A tryptophan on one of the target's helices lies beside a strand surface and a methionine-bearing loop, and together they form the core of the binding site. The target is the putative pre-16S rRNA nuclease of Nitrosomonas europaea, and the binder is a 67-residue minibinder with two helices. All structures and outcomes here are computed, so the effects are plausible predictions that no measurement has confirmed.

Target sequence: MPDMTSASSGTVLAFDFGKRRIGVAIGEHELRMAHPLTTIDQSMTRPRFEKIAELIEAWQPVLLVVGLSVHADGTEHEITRLCRRFARRLEGRFRIPVALADERYTTVIARSVLEEVGVTGKKQRPMLDQIAAQHILQTYFDLSHAAS

Starting binder: MTKAERRKADLYKFAKRQSKEQSEVIQELRDRYGSGEISYSELRKEFAKFRRKMLKEWQKFLKRVMK

The two are predicted to dock like this:
Amino acid sequence: MPDMTSASSGTVLAFDFGKRRIGVAIGEHELRMAHPLTTIDQSMTRPRFEKIAELIEAWQPVLLVVGLSVHADGTEHEITRLCRRFARRLEGRFRIPVALADERYTTVIARSVLEEVGVTGKKQRPMLDQIAAQHILQTYFDLSHAAS
Amino acid sequence: MTKAERRKADLYKFAKRQSKEQSEVIQELRDRYGSGEISYSELRKEFAKFRRKMLKEWQKFLKRVMK
């Protein structure tokens, strides 16, 4: 018997956390294709989490992904600790599994060659926060596929 | 069926179509590159054009389902 929650409701949300803005992306786990969704432009904790709650209610994700921003040599910034705290709050508040995506590891493995072509995207990326979240989620999908 | 369930079903259907289309485009471009019809630089340009088209279609879909 197929698992209905994994087949038809395997939506994943990914977050590019920042102190002022959070980029959000969405994708279906089994289809492994990420899309930019929205930007949460809230600096205060309560309104920020209220907006996240709205997204969770609207899309009912089965997994959340949070990008970890670290230095190239793997040392942590102040923002790295805030990212980990954000991930913990998401899991505690919404009781949805949260995965951390190390953006340095993504850079080292290299992005899809076709995605990095960027012939028209580099100067015309009007939605940078959401695109960053899309990259986080797409890398997560690529790594999960490679491990299986 | 709840509103959220309907929205997720619409997302799945849309994403499945784009995923299939992307696989077909990638295969076509690989075949043309492997046969020498196009260069690697041309492959990259064609795929970038396709990705822009997909983004535009996604933005229209998102606007429609989130109104």

Each mutant is built on and compared with the template, the best design so far. Swapped residues always belong to the binder.

## Mutant 1: position 44

Glutamine replaces Arg44, a second-helix residue with no lasting target contact. Predicted affinity is essentially unchanged, and the template stays. Gln44 is equally detached, and a new salt bridge from binder Arg51 to target Glu116 brings no evident gain.

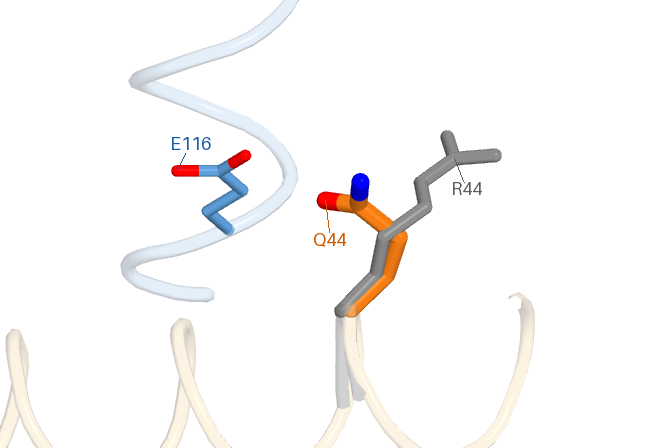
Glutamine in place of Arg44 near target Glu116, with the old side chain gray, the new one orange and target residues blue. The close-ups each come from a single predicted structure, whose polar contacts are dashed; only those that persist from model to model count as bonds in the text.

## Mutant 2: position 8

Arginine replaces first-helix Lys8, which lies against target Trp59 and Gln60 and hydrogen-bonds to the Gln60 backbone. The calculation favors the swap, and this mutant becomes the template. Arg8 keeps only the Trp59 contact. Its flat, charged tip may suit the indole ring better than lysine's amine does.

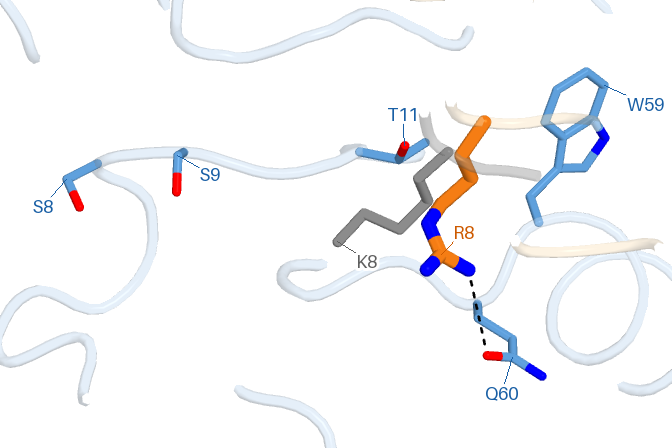
Arginine in place of Lys8, with target Thr11, Trp59 and Gln60.

## Mutant 3: position 19

Lysine replaces Ser19, which only grazes target Leu31 and Met33 from the first helix. The modelled interaction gets stronger, and the swap is carried forward. Lys19 hydrogen-bonds to the Leu31 backbone and rests on Met33, probably spanning a gap too wide for serine. Elsewhere, binder Arg52 gains target Val117, while binder Leu62 leaves target Trp59.

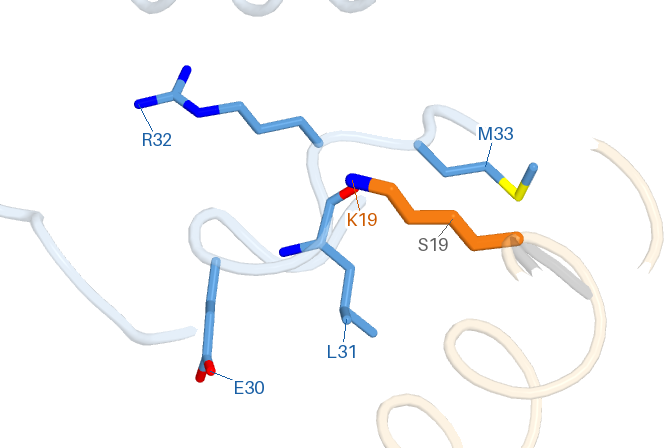
Lysine in place of Ser19, with target Leu31, Arg32 and Met33.

## Mutant 4: position 8

Phenylalanine replaces Arg8, which in the current template touches target Thr11 and Trp59 and hydrogen-bonds to the Trp59 backbone. Predicted affinity falls, so arginine stays. Phe8 lies against target Gly10 and Glu28 instead. Its ring cannot donate a hydrogen bond, and losing the hold on Trp59 is the likely cost.

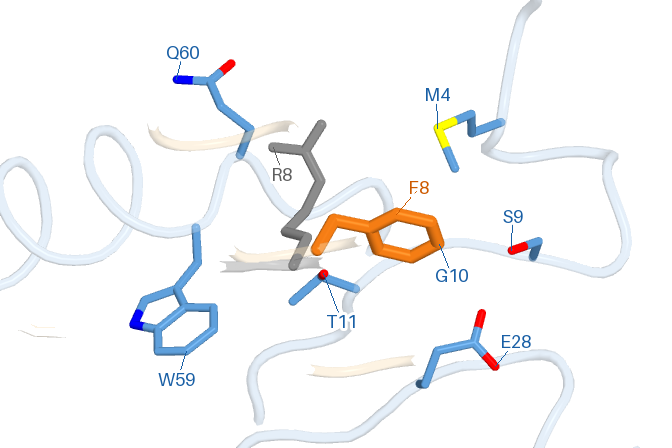
Phenylalanine in place of Arg8, with target Gly10, Thr11, Glu28 and Trp59.

## Mutant 5: positions 15, 62 and 65

This mutant has glutamine in place of Ala15, arginine in place of Leu62 and isoleucine in place of Val65. Ala15 brushes target Leu31, Met33 and His35, Leu62 rests on target Leu37, and Val65 skims target Trp59. The set is predicted to impair binding and is dropped.

Gln15 hydrogen-bonds to His35 and the target's Glu28 and Met33 backbones, Arg62 bonds to target Gln130 and the Pro36 and Leu37 backbones, and Ile65 meets Trp59. Binder Leu55, however, loses target Met127. The new bonds may not repay the cost of burying polar groups, though no swap can be singled out.

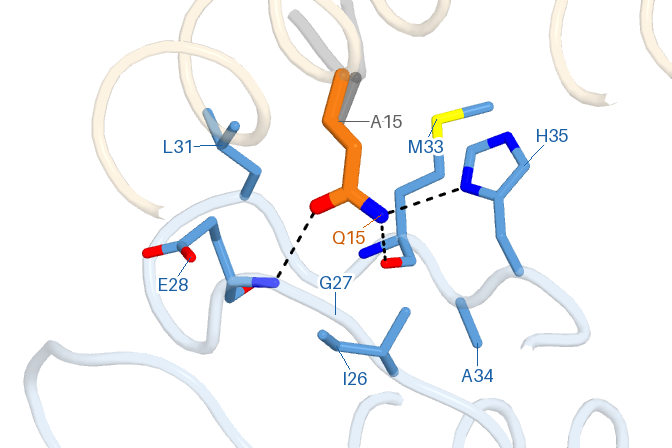
Glutamine in place of Ala15, with target Glu28, Met33 and His35.

## Mutant 6: position 16

Arginine replaces Lys16, a first-helix neighbor of target Leu31. The calculation shows no real preference, and lysine remains. Arg16 makes the same contact, presumably because both side chains offer a long nonpolar stem.

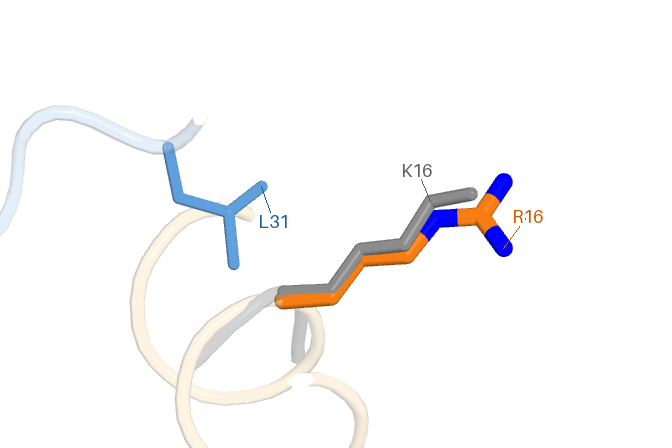
Arginine in place of Lys16, with target Leu31.

## Mutant 7: positions 18, 22 and 48

Asparagine replaces Gln18, phenylalanine replaces Gln22 and histidine replaces Ala48. Both glutamines lie against target Met33, and Ala48 against target Glu116. Predicted affinity falls sharply, and the template stands. His48 keeps Glu116, but Asn18 hardly reaches Met33, Phe22 has no stable contact, and binder Leu55 loses target Met127. Uncovering the methionines may contribute to the drop.

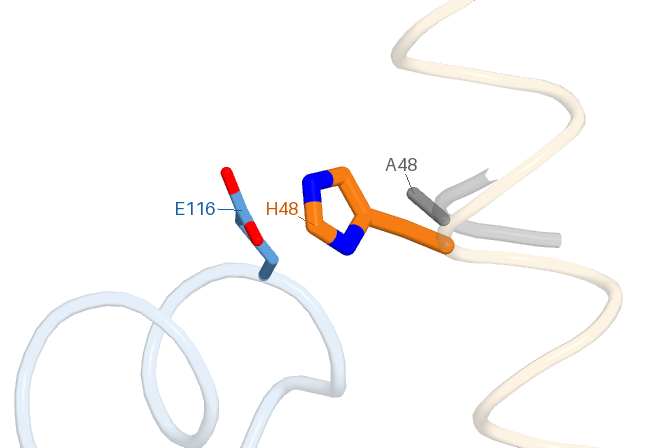
Histidine in place of Ala48, with target Glu116.

## Mutant 8: positions 48, 52 and 62

The second helix receives asparagine in place of Ala48, glutamate in place of Arg52 and methionine in place of Leu62. The old residues touch target Glu116, Val117 and Leu37, respectively. The calculation disfavors the combination, which is discarded. Asn48 and Met62 keep those partners, and Met62 adds target Trp59, but Glu52 disengages. A negative charge near Glu116 is one possible cause, untested on its own.

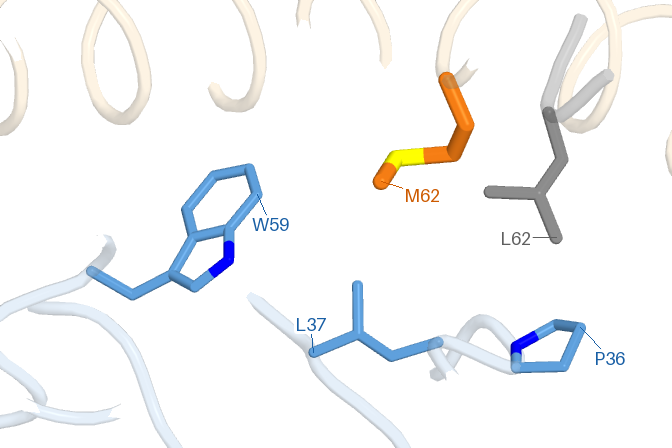
Methionine in place of Leu62, with target Pro36, Leu37 and Trp59.

## Mutant 9: position 53

Arginine replaces Lys53, which sits on the second helix without a persistent target contact. The modelled interaction is about as strong as before, and the template is kept. Arg53 also stays clear of the target and preserves the charge, so little effect is expected.

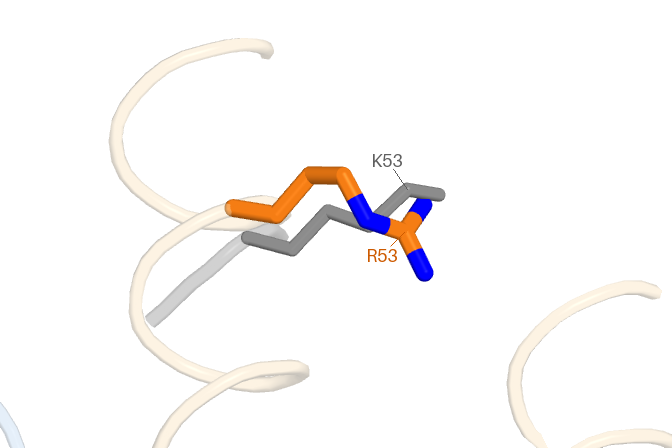
Arginine in place of Lys53, with no target residue close enough to draw.

## Mutant 10: position 51

Lysine replaces second-helix Arg51, which lightly touches target Val113, Glu116 and Val117. Predicted affinity holds level, and arginine is retained. Lys51 only skims Val117. Binder Arg52 gains a hydrogen bond to the Glu116 backbone while binder Ala48 loses that residue, changes that may offset each other.

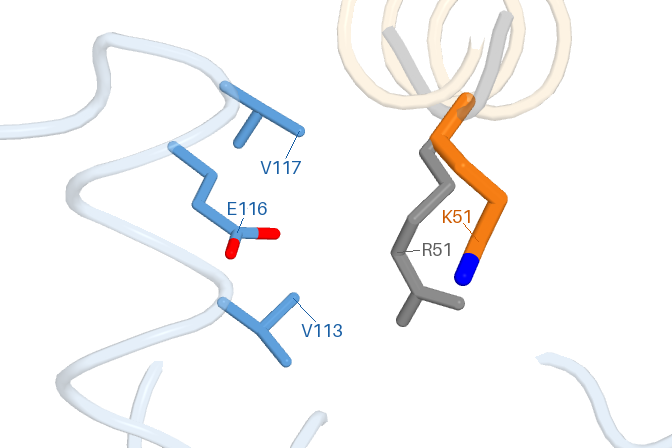
Lysine in place of Arg51, with target Val113, Glu116 and Val117.

## Mutant 11: positions 22, 51 and 59

Valine replaces Gln22, tryptophan replaces Arg51 and isoleucine replaces Gln59. Gln22 rests on target Met33, whereas Arg51 grazes the target helix around Glu116 and Gln59 grazes target Met127. The modelled interaction gets much weaker, and none of the swaps is kept. Val22 and Trp51 make only glancing contacts, Ile59 makes no lasting one, and binder Leu55 loses Met127. The added hydrophobic groups apparently find little to bury against.

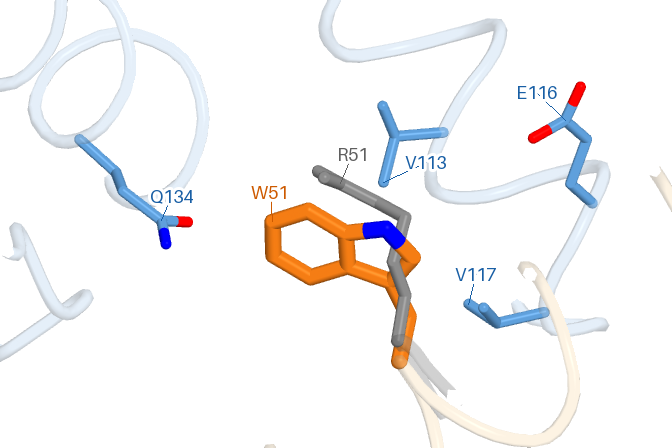
Tryptophan in place of Arg51, with target Val113, Glu116, Val117 and Gln134.

## Mutant 12: positions 15, 31 and 39

Threonine replaces Ala15, glycine replaces Asp31 and asparagine replaces Ser39. Ala15 brushes target Leu31, Met33 and His35, while the binder's first-helix Asp31 and loop residue Ser39 have no regular contacts. The set is predicted to improve binding and becomes the template.

Thr15 settles against Leu31 and Met33 and hydrogen-bonds to His35, while Gly31 and Asn39 remain off the interface. A compact side chain with both a methyl and a hydroxyl may fit here more easily than the longer glutamine of mutant 5, but neither is tested alone.

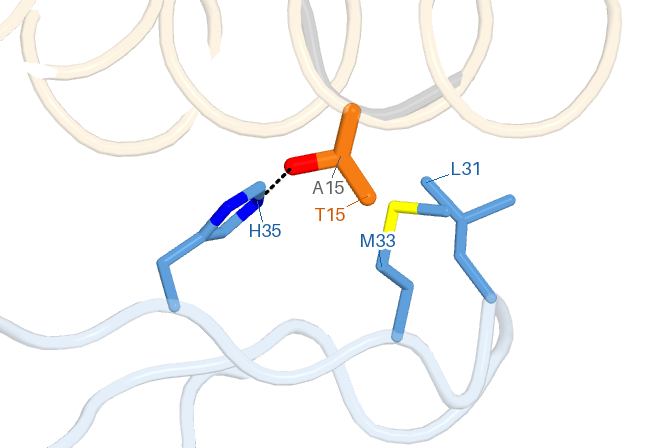
Threonine in place of Ala15, with target Leu31, Met33 and His35.

## Mutant 13: positions 11, 22 and 59

Valine replaces Leu11, leucine replaces Gln22 and tryptophan replaces Gln59. Leu11 nestles among target Ile26, Glu28 and Trp59, Gln22 meets target Met33, and Gln59 skims target Met127. The calculation strongly disfavors this mutant, so the template is unchanged. Val11 reaches only the target's Trp59, Leu22 detaches, and the binder's new Trp59 lies on target Pro36. Binder Arg7, Arg8 and Leu55 also lose contacts, suggesting a broadly loosened fit.

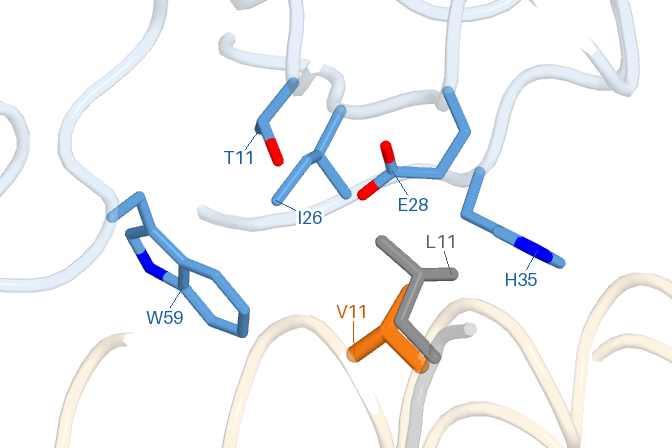
Valine in place of Leu11, with target Ile26, Glu28 and Trp59.

## Mutant 14: position 7

Glutamate replaces first-helix Arg7, which lies along target Ala58 and Trp59 and hydrogen-bonds to the Ala58 backbone. Predicted affinity falls, and arginine stays. Glu7 keeps only Trp59. A carboxylate cannot donate to a backbone carbonyl, which probably accounts for some of the loss.

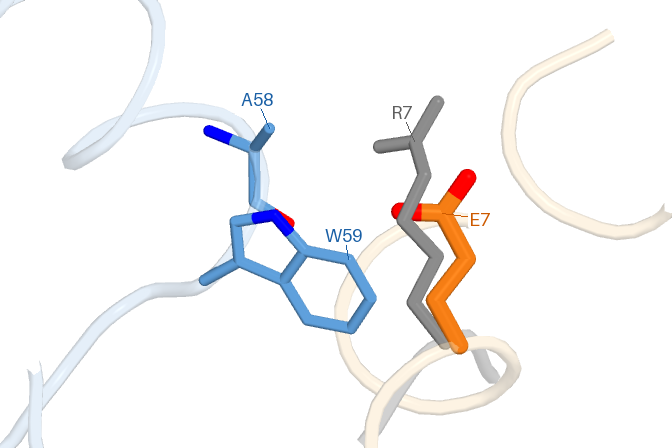
Glutamate in place of Arg7, with target Ala58 and Trp59.

## Mutant 15: position 7

Valine replaces Arg7, the partner of target Ala58 and Trp59. The swap is predicted to impair binding and is not adopted. Val7 touches only Trp59, and binder Arg8 loses its bond to that residue's backbone. Since neutral valine also fares poorly, the missing reach and hydrogen bond explain both results better than charge repulsion does.

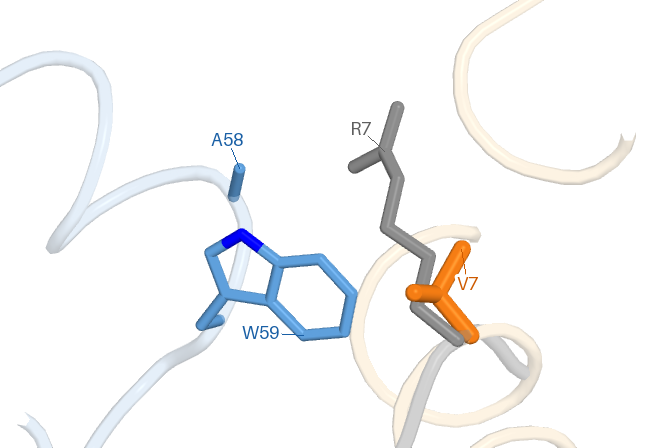
Valine in place of Arg7, with target Ala58 and Trp59.

## Mutant 16: positions 7, 11 and 16

Phenylalanine replaces Arg7, valine replaces Leu11 and methionine replaces Lys16. The old residues touch, in turn, the target's Ala58 and Trp59, its Ile26, Glu28 and Trp59, and its Leu31. Predicted affinity drops steeply, and the template is retained. Met16 keeps Leu31, but Phe7 and Val11 hold only Trp59. Binder Arg8 abandons target Thr11 and Trp59 for a salt bridge with Glu28. The combined disruption around the tryptophan is the probable cause.

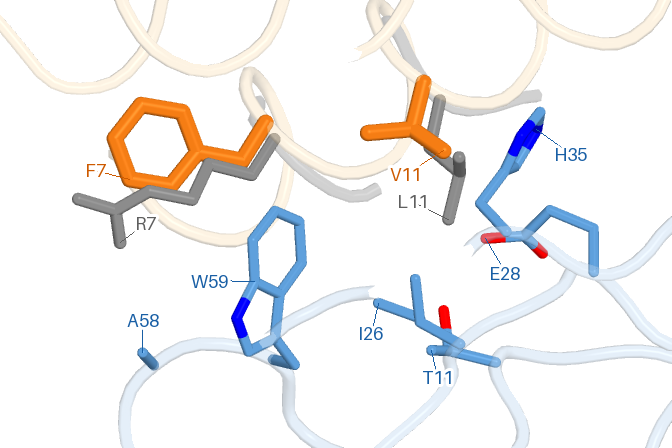
Valine in place of Leu11 and phenylalanine in place of Arg7, with target Ile26, Glu28, Ala58 and Trp59.

## What the target wants

The best design is mutant 12, which carries Arg8, Thr15, Lys19, Gly31 and Asn39. Its interface is modelled with confidence, and the calculation strongly favors it over the start.

Final binder: MTKAERRRADLYKFTKRQKKEQSEVIQELRGRYGSGEINYSELRKEFAKFRRKMLKEWQKFLKRVMK

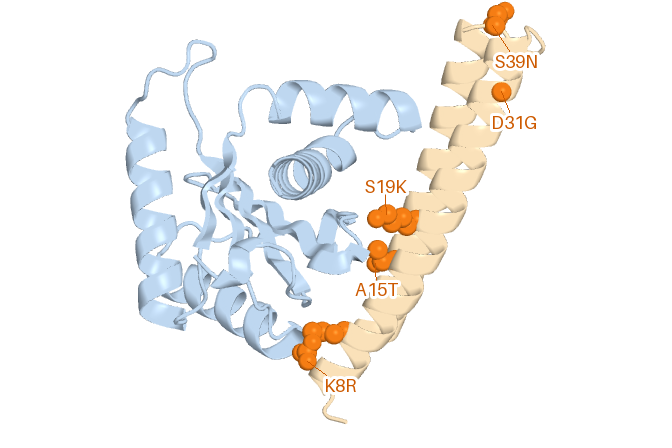
The final complex, with the target pale blue, the binder pale orange and side chains that differ from the start as orange spheres.

Around target Trp59, the predictions favor arginines at binder positions 7 and 8, which combine packing with backbone hydrogen bonds. They also appear to favor leucine at 11, which reaches the target's strands. Near target Leu31, Met33 and His35, they favor lysine at 19 despite nearby target Arg32, and tentatively threonine at 15 and glutamine at 22. Binder Tyr12, Trp58 and Met66 engage target Glu30, Pro36 and Trp59, respectively, but are never varied.

Conservative swaps at binder positions 16, 44, 51 and 53 make little predicted difference. The calculation argues against side chains that cannot donate hydrogen bonds at 7 and 8. On evidence from combined swaps only, it also argues against shortening Leu11, placing hydrophobic residues at 22 or an acid at 52, and pulling binder Leu55 away from target Met127.